Designing a minibinder against an oyster cell division cycle protein

A phenylalanine near the start of the target chain sits at the heart of this site, surrounded by side chains from both helices of a 71-residue minibinder. The target is cell division cycle protein 23 homolog isoform X2 from Ostreidae, possibly just one domain of it. All structures and binding outcomes here are computed, not measured.

Target sequence: MKHFFLGHIYLELQLNEEGLKIYQHLMDKGFVKSSFIVSQVAMAYNNMREVYMTVNAFTELTKMDPNRLENMDYFSNTLYIKEMRADLAHLAHRCCDIDKYREETCVVIGKCE

Starting binder: NARVPSFKEIRQEVNEMPSDIAESTAVYKKKLRKRGFSEKEVSEKASSMVKKAKKDFQLFIDELIVLQLNN

Folding the sequences together gives this model.
């Protein structure tokens, strides 16, 4: 899986557009869309400041993996910027139900306030 | 168009992982040197990337196995 590792490298180097092309290539090869790939796509859009695409990707991610806390702090920041207060409050509630003491949850709660 | 890979396909990806990660690490080191990092920094950054990439690869493989079992 060369493309899996290349995508990792591109995101580490902040080459976000190249990373997106790699992850799209993986999905186009017919592999089922995994929560990991969706999370990497969400982070790539976040790094590019593509607010609409970031929200869409994180929304899909939370449907695929309802108990995920990793990177939810970045999702909360994007919701805050878009002034999506109801969605932000819902995210805060979900993160608290999963683990109210995780760093990600604390950040999400802080964005809500 | 999305499909769940077979267990044979998943096994093949796991078997190729050592070669794929070594090849990708060489690409990463080359790009780091081009950016002007010292050999010490290149080695440290590559080691950190390999550790993270192996962990993420295992999570990805585990997810594919679960999806195939539910297919």

That phenylalanine is the target's Phe5. Each mutant is made from the working design, the best binder so far.

Binder Glu13 hydrogen-bonds to the backbone of target Met1, while binder Ser24 grazes target Lys2, Phe5, Leu6 and Ile9. What does E13Y/S24T do?

Result: The mutant is predicted to bind more tightly and becomes the working design. Tyr13 loses the hydrogen bond but lies against target Met1 and Phe31, and Thr24 meets target Phe5 and Leu6. Added nonpolar contact probably helps, though either edit could be responsible.

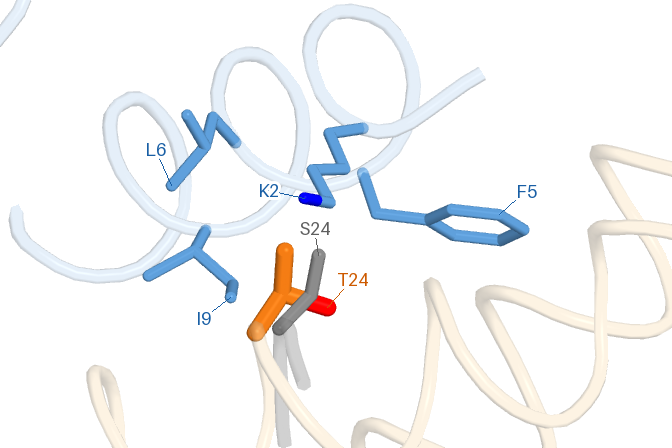
S24T, with the old side chain gray, the new one orange, and target Lys2, Phe5, Leu6 and Ile9 blue. Throughout, dashed lines are the polar contacts of just the one model drawn; only those that persist from model to model count as bonds in the text.

Binder Thr25 brushes target Ile9, and binder Phe60 nestles among target Met1, Phe4, Phe31, Ser34, Phe36 and Ile37. How does T25V/F60L fare?

Result: The pair is predicted to diminish binding and is dropped. Val25 makes no lasting contact, and Leu60 keeps only target Phe4 and Phe31. Leucine may be too small for this hydrophobic patch.

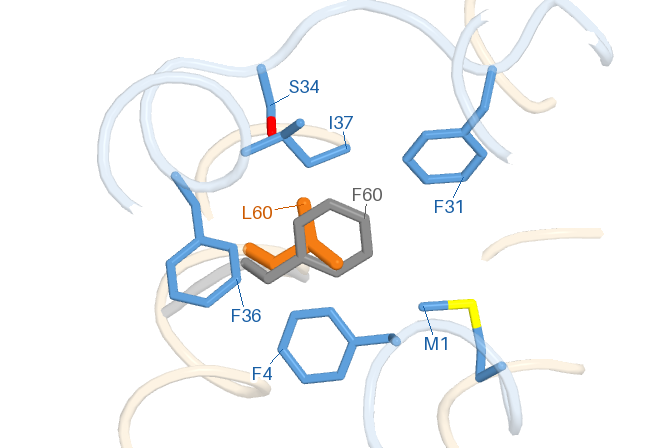
F60L among target Met1, Phe4, Phe31, Ser34, Phe36 and Ile37.

Ala53, in the binder's second helix, touches target Phe5 and His8. What follows from A53M?

Result: This edit is predicted to boost binding and is kept. Met53 retains both contacts and reaches target Ile9. Its long, flexible side chain probably fills space that alanine leaves empty.

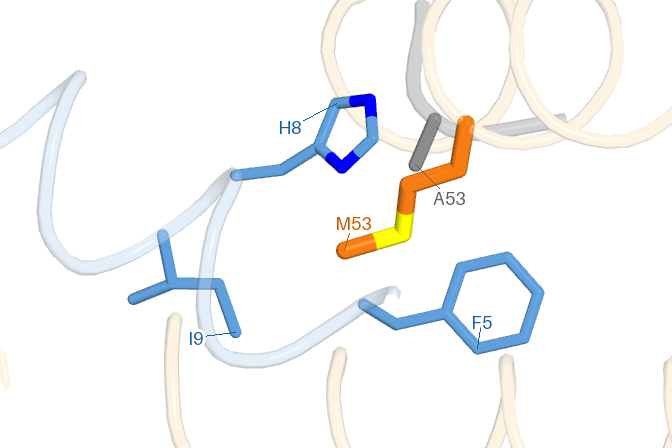
A53M beside target Phe5, His8 and Ile9.

Binder Met53 now spans target Phe5, His8 and Ile9, and binder Phe57 rests on target Met1, Phe4 and Phe5. What about M53S/F57L?

Result: By the model, this mutant is far less likely to bind, and it is discarded. Ser53 hydrogen-bonds to target His8 but misses Ile9, while Leu57 trades target Phe4 for Phe36. Shrinking both side chains plausibly loosens the interface core.

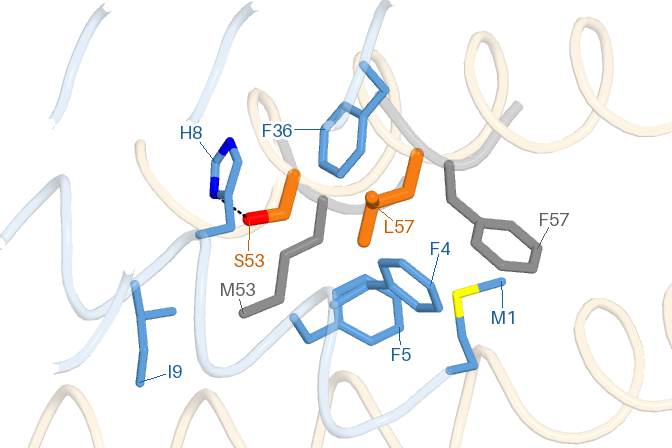
M53S/F57L with target Met1, Phe4, Phe5, His8, Ile9 and Phe36.

Binder Tyr13 covers target Met1 and Phe31, and binder Met53 still reaches target Ile9. What does Y13Q/M53L do?

Result: Much weaker binding is predicted, so neither edit stays. Gln13 hydrogen-bonds to the backbone of target Met1 but leaves Phe31, and Leu53 holds only target Phe5 and His8. The lost ring, leucine's branched shape, or both may be at fault.

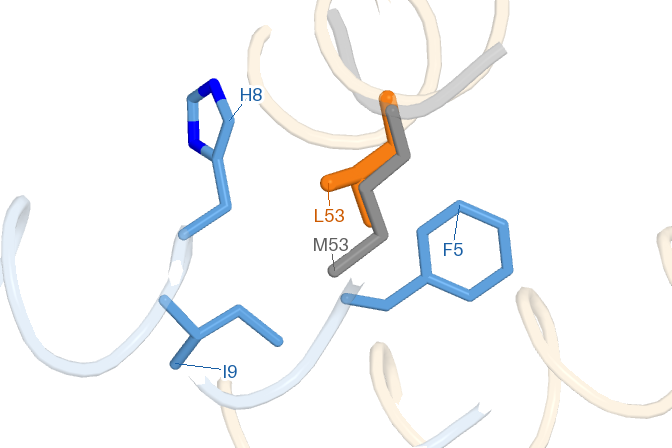
M53L beside target Phe5, His8 and Ile9.

Ser48 and Leu59, in the binder's second helix, have no consistent target partners. Does S48A/L59I matter?

Result: Predicted binding is about the same, and the working design stands. Neither replacement engages the target, which probably explains why.

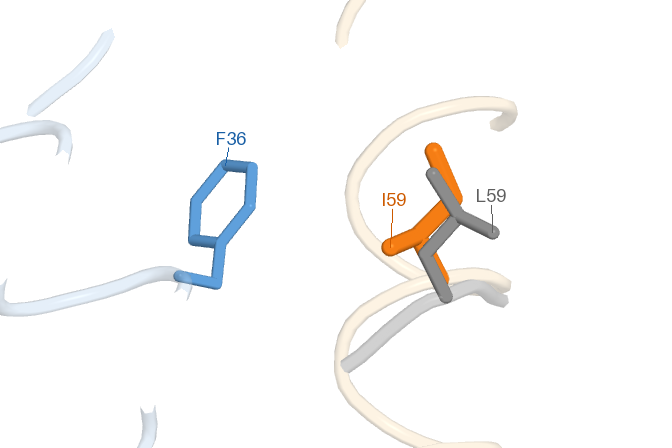
L59I with target Phe36.

Tyr28, in the binder's first helix, lies against target Ile9, Glu12 and Leu13. What happens with Y28F?

Result: The mutant is about as likely to bind, by the model, and is not adopted. Phe28 keeps the same partners, suggesting that the hydroxyl adds little.

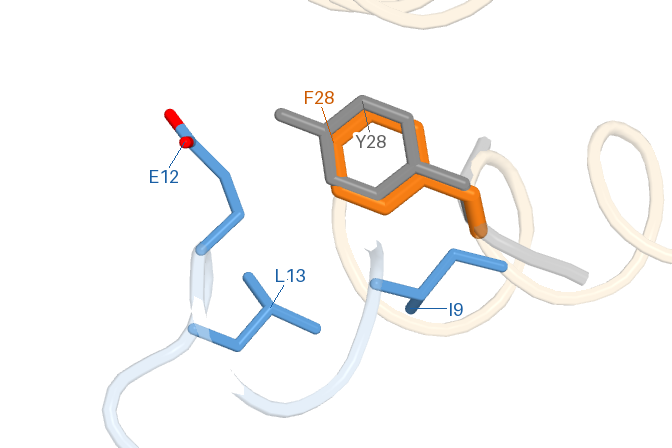
Y28F beside target Ile9, Glu12 and Leu13.

Binder Met17, in the same helix, leans on target Phe5. How does M17E fare?

Result: Binding is predicted to hold steady, and Met17 stays. Glu17 only skims target Phe5, so this contact seems dispensable.

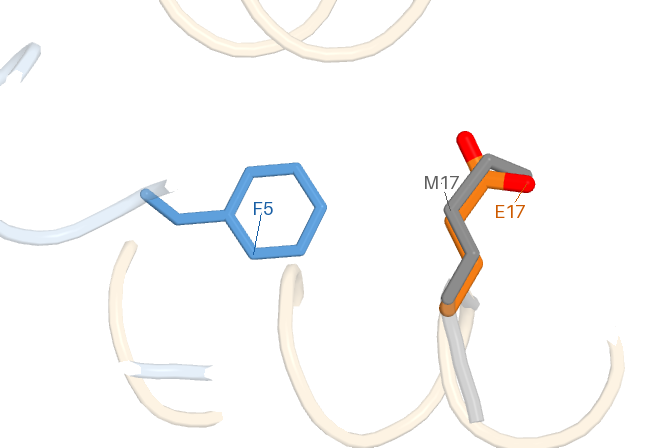
M17E beside target Phe5.

Arg3, in the binder's opening loop, grazes target Lys29, Gly30 and Phe31. What does R3P do?

Result: The model predicts little change, leaving the working design as it is. Pro3 has no stable contact, but there was apparently little to lose.

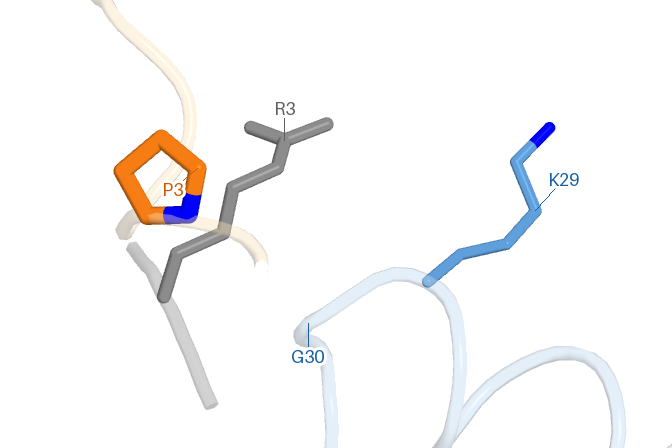
R3P near target Lys29 and Gly30.

Binder Arg3 still grazes that target loop, while its neighbor Val4 makes no regular contact. What about R3P/V4L?

Result: This mutant is predicted to bind more tightly, and both edits are carried forward. Pro3 brushes target Lys29 and Gly30, Leu4 brushes Gly30, and binder Ala2 shifts from target Val32 to Lys29. Since R3P alone is neutral, V4L seems to matter, perhaps together with proline. Such faint contacts do not clearly explain the gain.

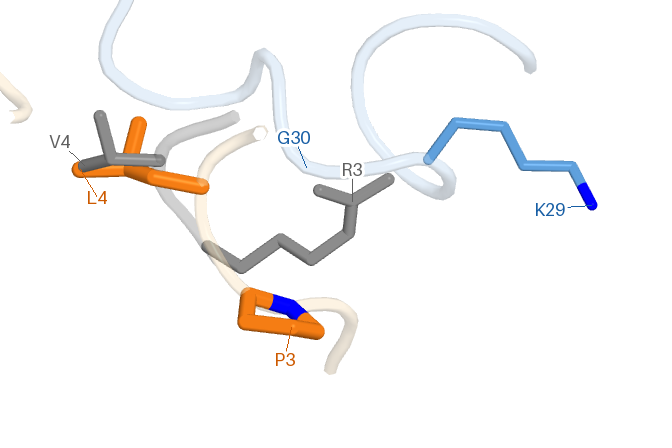
R3P/V4L near target Lys29 and Gly30.

Binder Lys52 touches target His8, and binder Met53 meets target Phe5, His8 and Ile9. What follows from K52R/M53Q?

Result: Predicted binding hardly moves, and the pair is set aside. Arg52 forms a salt bridge with target Glu12. Gln53 loses target Ile9 but keeps Phe5 and His8, hydrogen-bonding to the Phe5 backbone. The new polar bonds may offset lost packing.

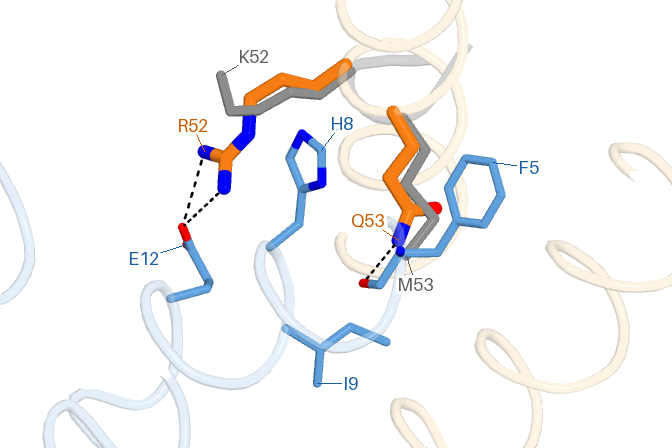
K52R/M53Q with target Phe5, His8, Ile9 and Glu12.

Binder Tyr28 still contacts target Ile9, Glu12 and Leu13. How does Y28F fare now that the binder's loop has changed?

Result: Again the mutant is predicted to bind about equally well, and tyrosine stays. The ring alone appears to supply these contacts.

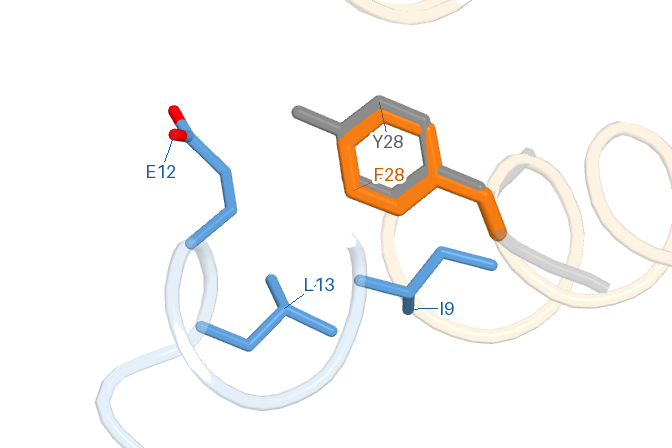
Y28F with target Ile9, Glu12 and Leu13.

Binder Pro3 skims target Lys29 and Gly30, and Leu67, late in the binder's second helix, rests on target Lys33. What does P3W/L67V do?

Result: The pair is predicted to diminish binding sharply and is rejected. Trp3 settles against target Gly30 and Phe31, but Val67 loses its hold and binder Ala2 leaves target Lys29. Either a bulkier loop or the shorter valine could be the cause.

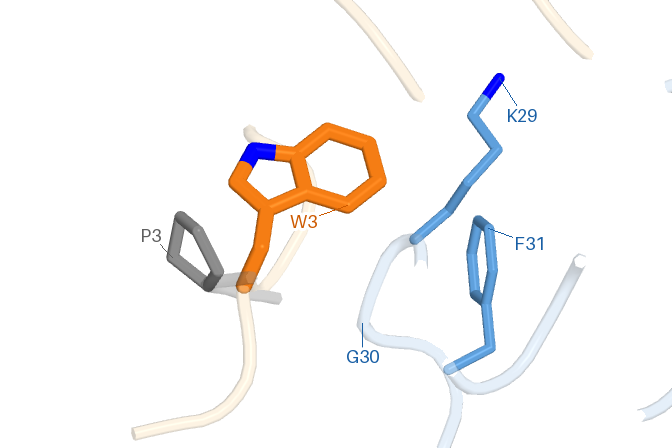
P3W beside target Lys29, Gly30 and Phe31.

Binder Asn15 lacks a steady partner, while binder Tyr28 sits on target Ile9, Glu12 and Leu13. What about N15L/Y28F?

Result: No real change in binding is predicted, and neither edit is kept. Leu15 stays unengaged, and Phe28 preserves the ring's contacts.

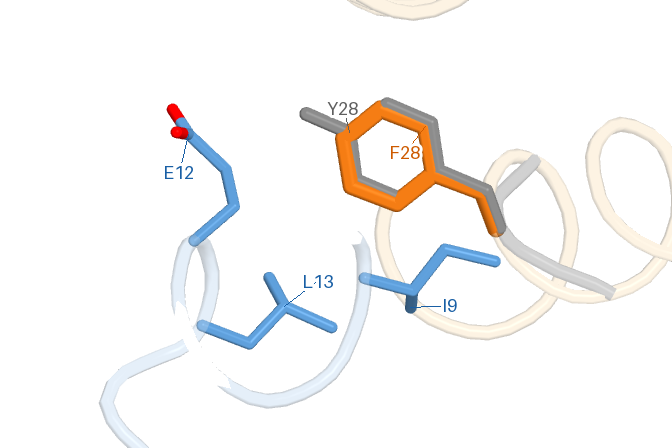
Y28F against target Ile9, Glu12 and Leu13.

Binder Glu16 just reaches target Met1, and binder Tyr28 has the same partners as before. How does E16D/Y28F fare?

Result: Computed binding stays level, so the working design is unchanged. The shorter Asp16 gives up a seemingly unimportant contact, and Phe28 sits as tyrosine does.

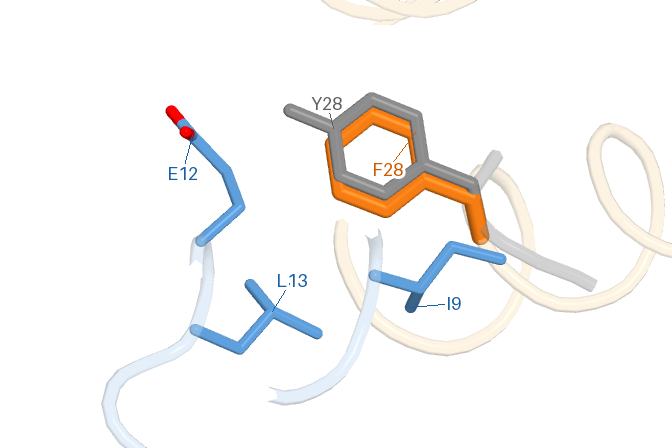
Y28F next to target Ile9, Glu12 and Leu13.

Binder Glu63 touches target Ser34 and hydrogen-bonds to the side chain and backbone of target Ser35, while binder Leu67 meets target Lys33. What follows from E63F/L67F?

Result: By the model, the mutant is far less likely to bind, and it is dropped. It cannot be placed reliably on the target, so its contacts are unknown. Phenylalanine cannot make glutamate's hydrogen bonds, and large rings may suit this polar stretch poorly.

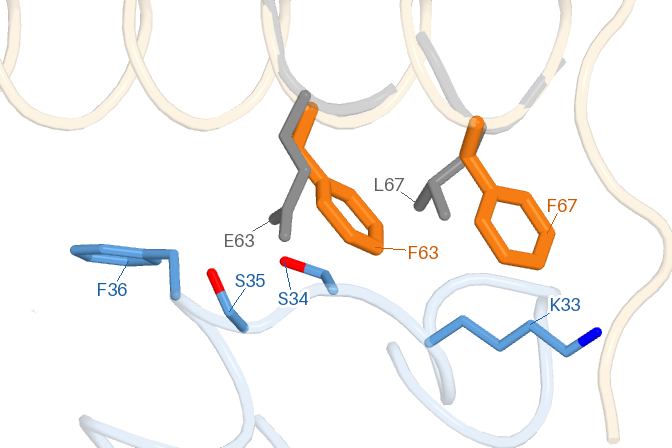
E63F/L67F laid onto the earlier design's pose, with target Lys33, Ser34, Ser35 and Phe36.

Binder Glu16 still grazes target Met1. What does E16D do alone?

Result: Binding is predicted to be much the same, and glutamate remains. Asp16 has no lasting contact, consistent with a peripheral position.

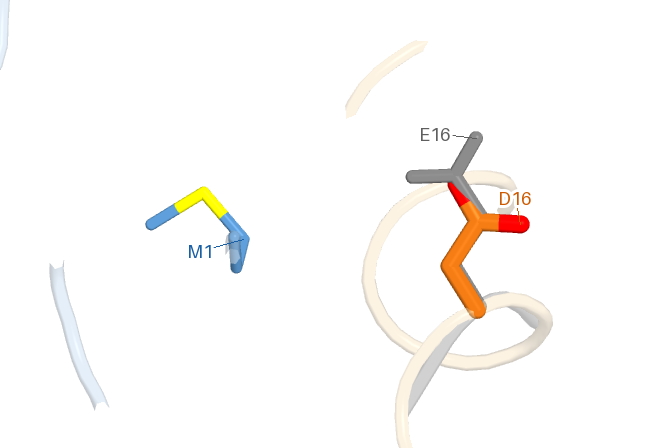
E16D near target Met1.

Binder Pro3 lightly touches target Lys29 and Gly30, and Leu32, in the binder's first helix, brushes target Leu13. What about P3V/L32M?

Result: This mutant is predicted to bind far more weakly and is discarded. Val3 grazes target Gly30, and Met32 grazes target Leu13, which explains little. Elsewhere, binder Ala2, Met49 and Met53 lose target Lys29, His8 and Ile9 respectively, while binder Glu63 gains hydrogen bonds, so the binder may have shifted.

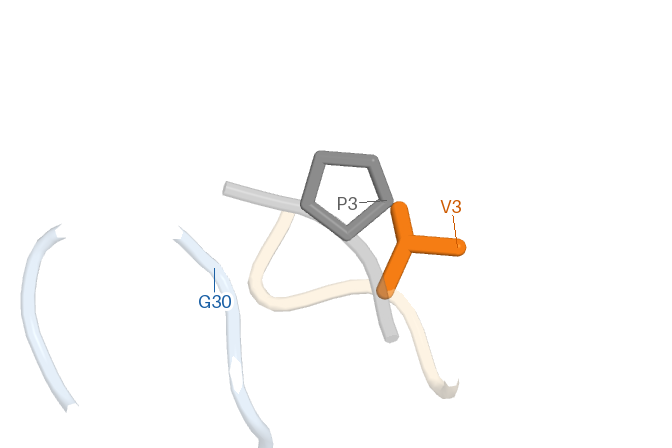
P3V near target Gly30.

The best design carries R3P/V4L/E13Y/S24T/A53M. It is predicted to bind far more tightly than the starting binder, with a confidently modelled interface.

Final binder: NAPLPSFKEIRQYVNEMPSDIAETTAVYKKKLRKRGFSEKEVSEKASSMVKKMKKDFQLFIDELIVLQLNN

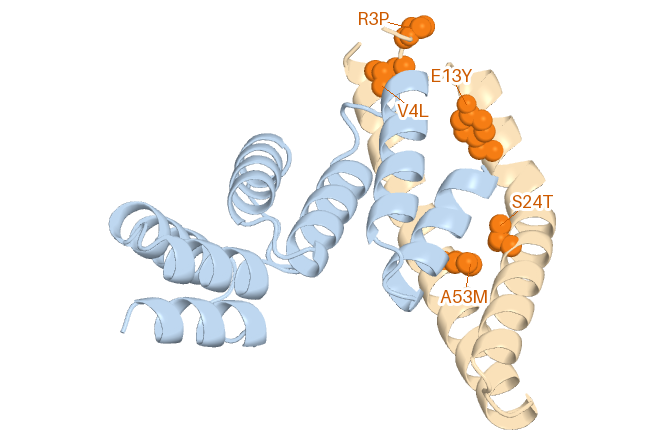
The final complex, with the target pale blue, the binder pale orange and side chains that differ from the start as orange spheres.

The predictions favor a binder that covers the target's hydrophobic surface around Met1, Phe4, Phe5 and Phe31. That means aromatic rings at binder positions 13, 57 and 60, threonine at 24, and a long, unbranched side chain at 53: methionine, or glutamine alongside Arg52. Either tyrosine or phenylalanine at binder position 28 covers target Ile9 and Leu13, and the binder's loop does best with Pro3 and Leu4. Around this core, binder Asp20, Glu23, Arg35, Asp56 and Glu63 supply polar bonds to target Met1, Lys2, Leu13, His8 and Ser35 respectively.

The predictions disfavor shrinking binder positions 53, 57 and 60, removing the ring at 13, or replacing Glu63, Leu67 or the established Pro3. Each warning comes from paired edits, so the blame on any single position remains an inference.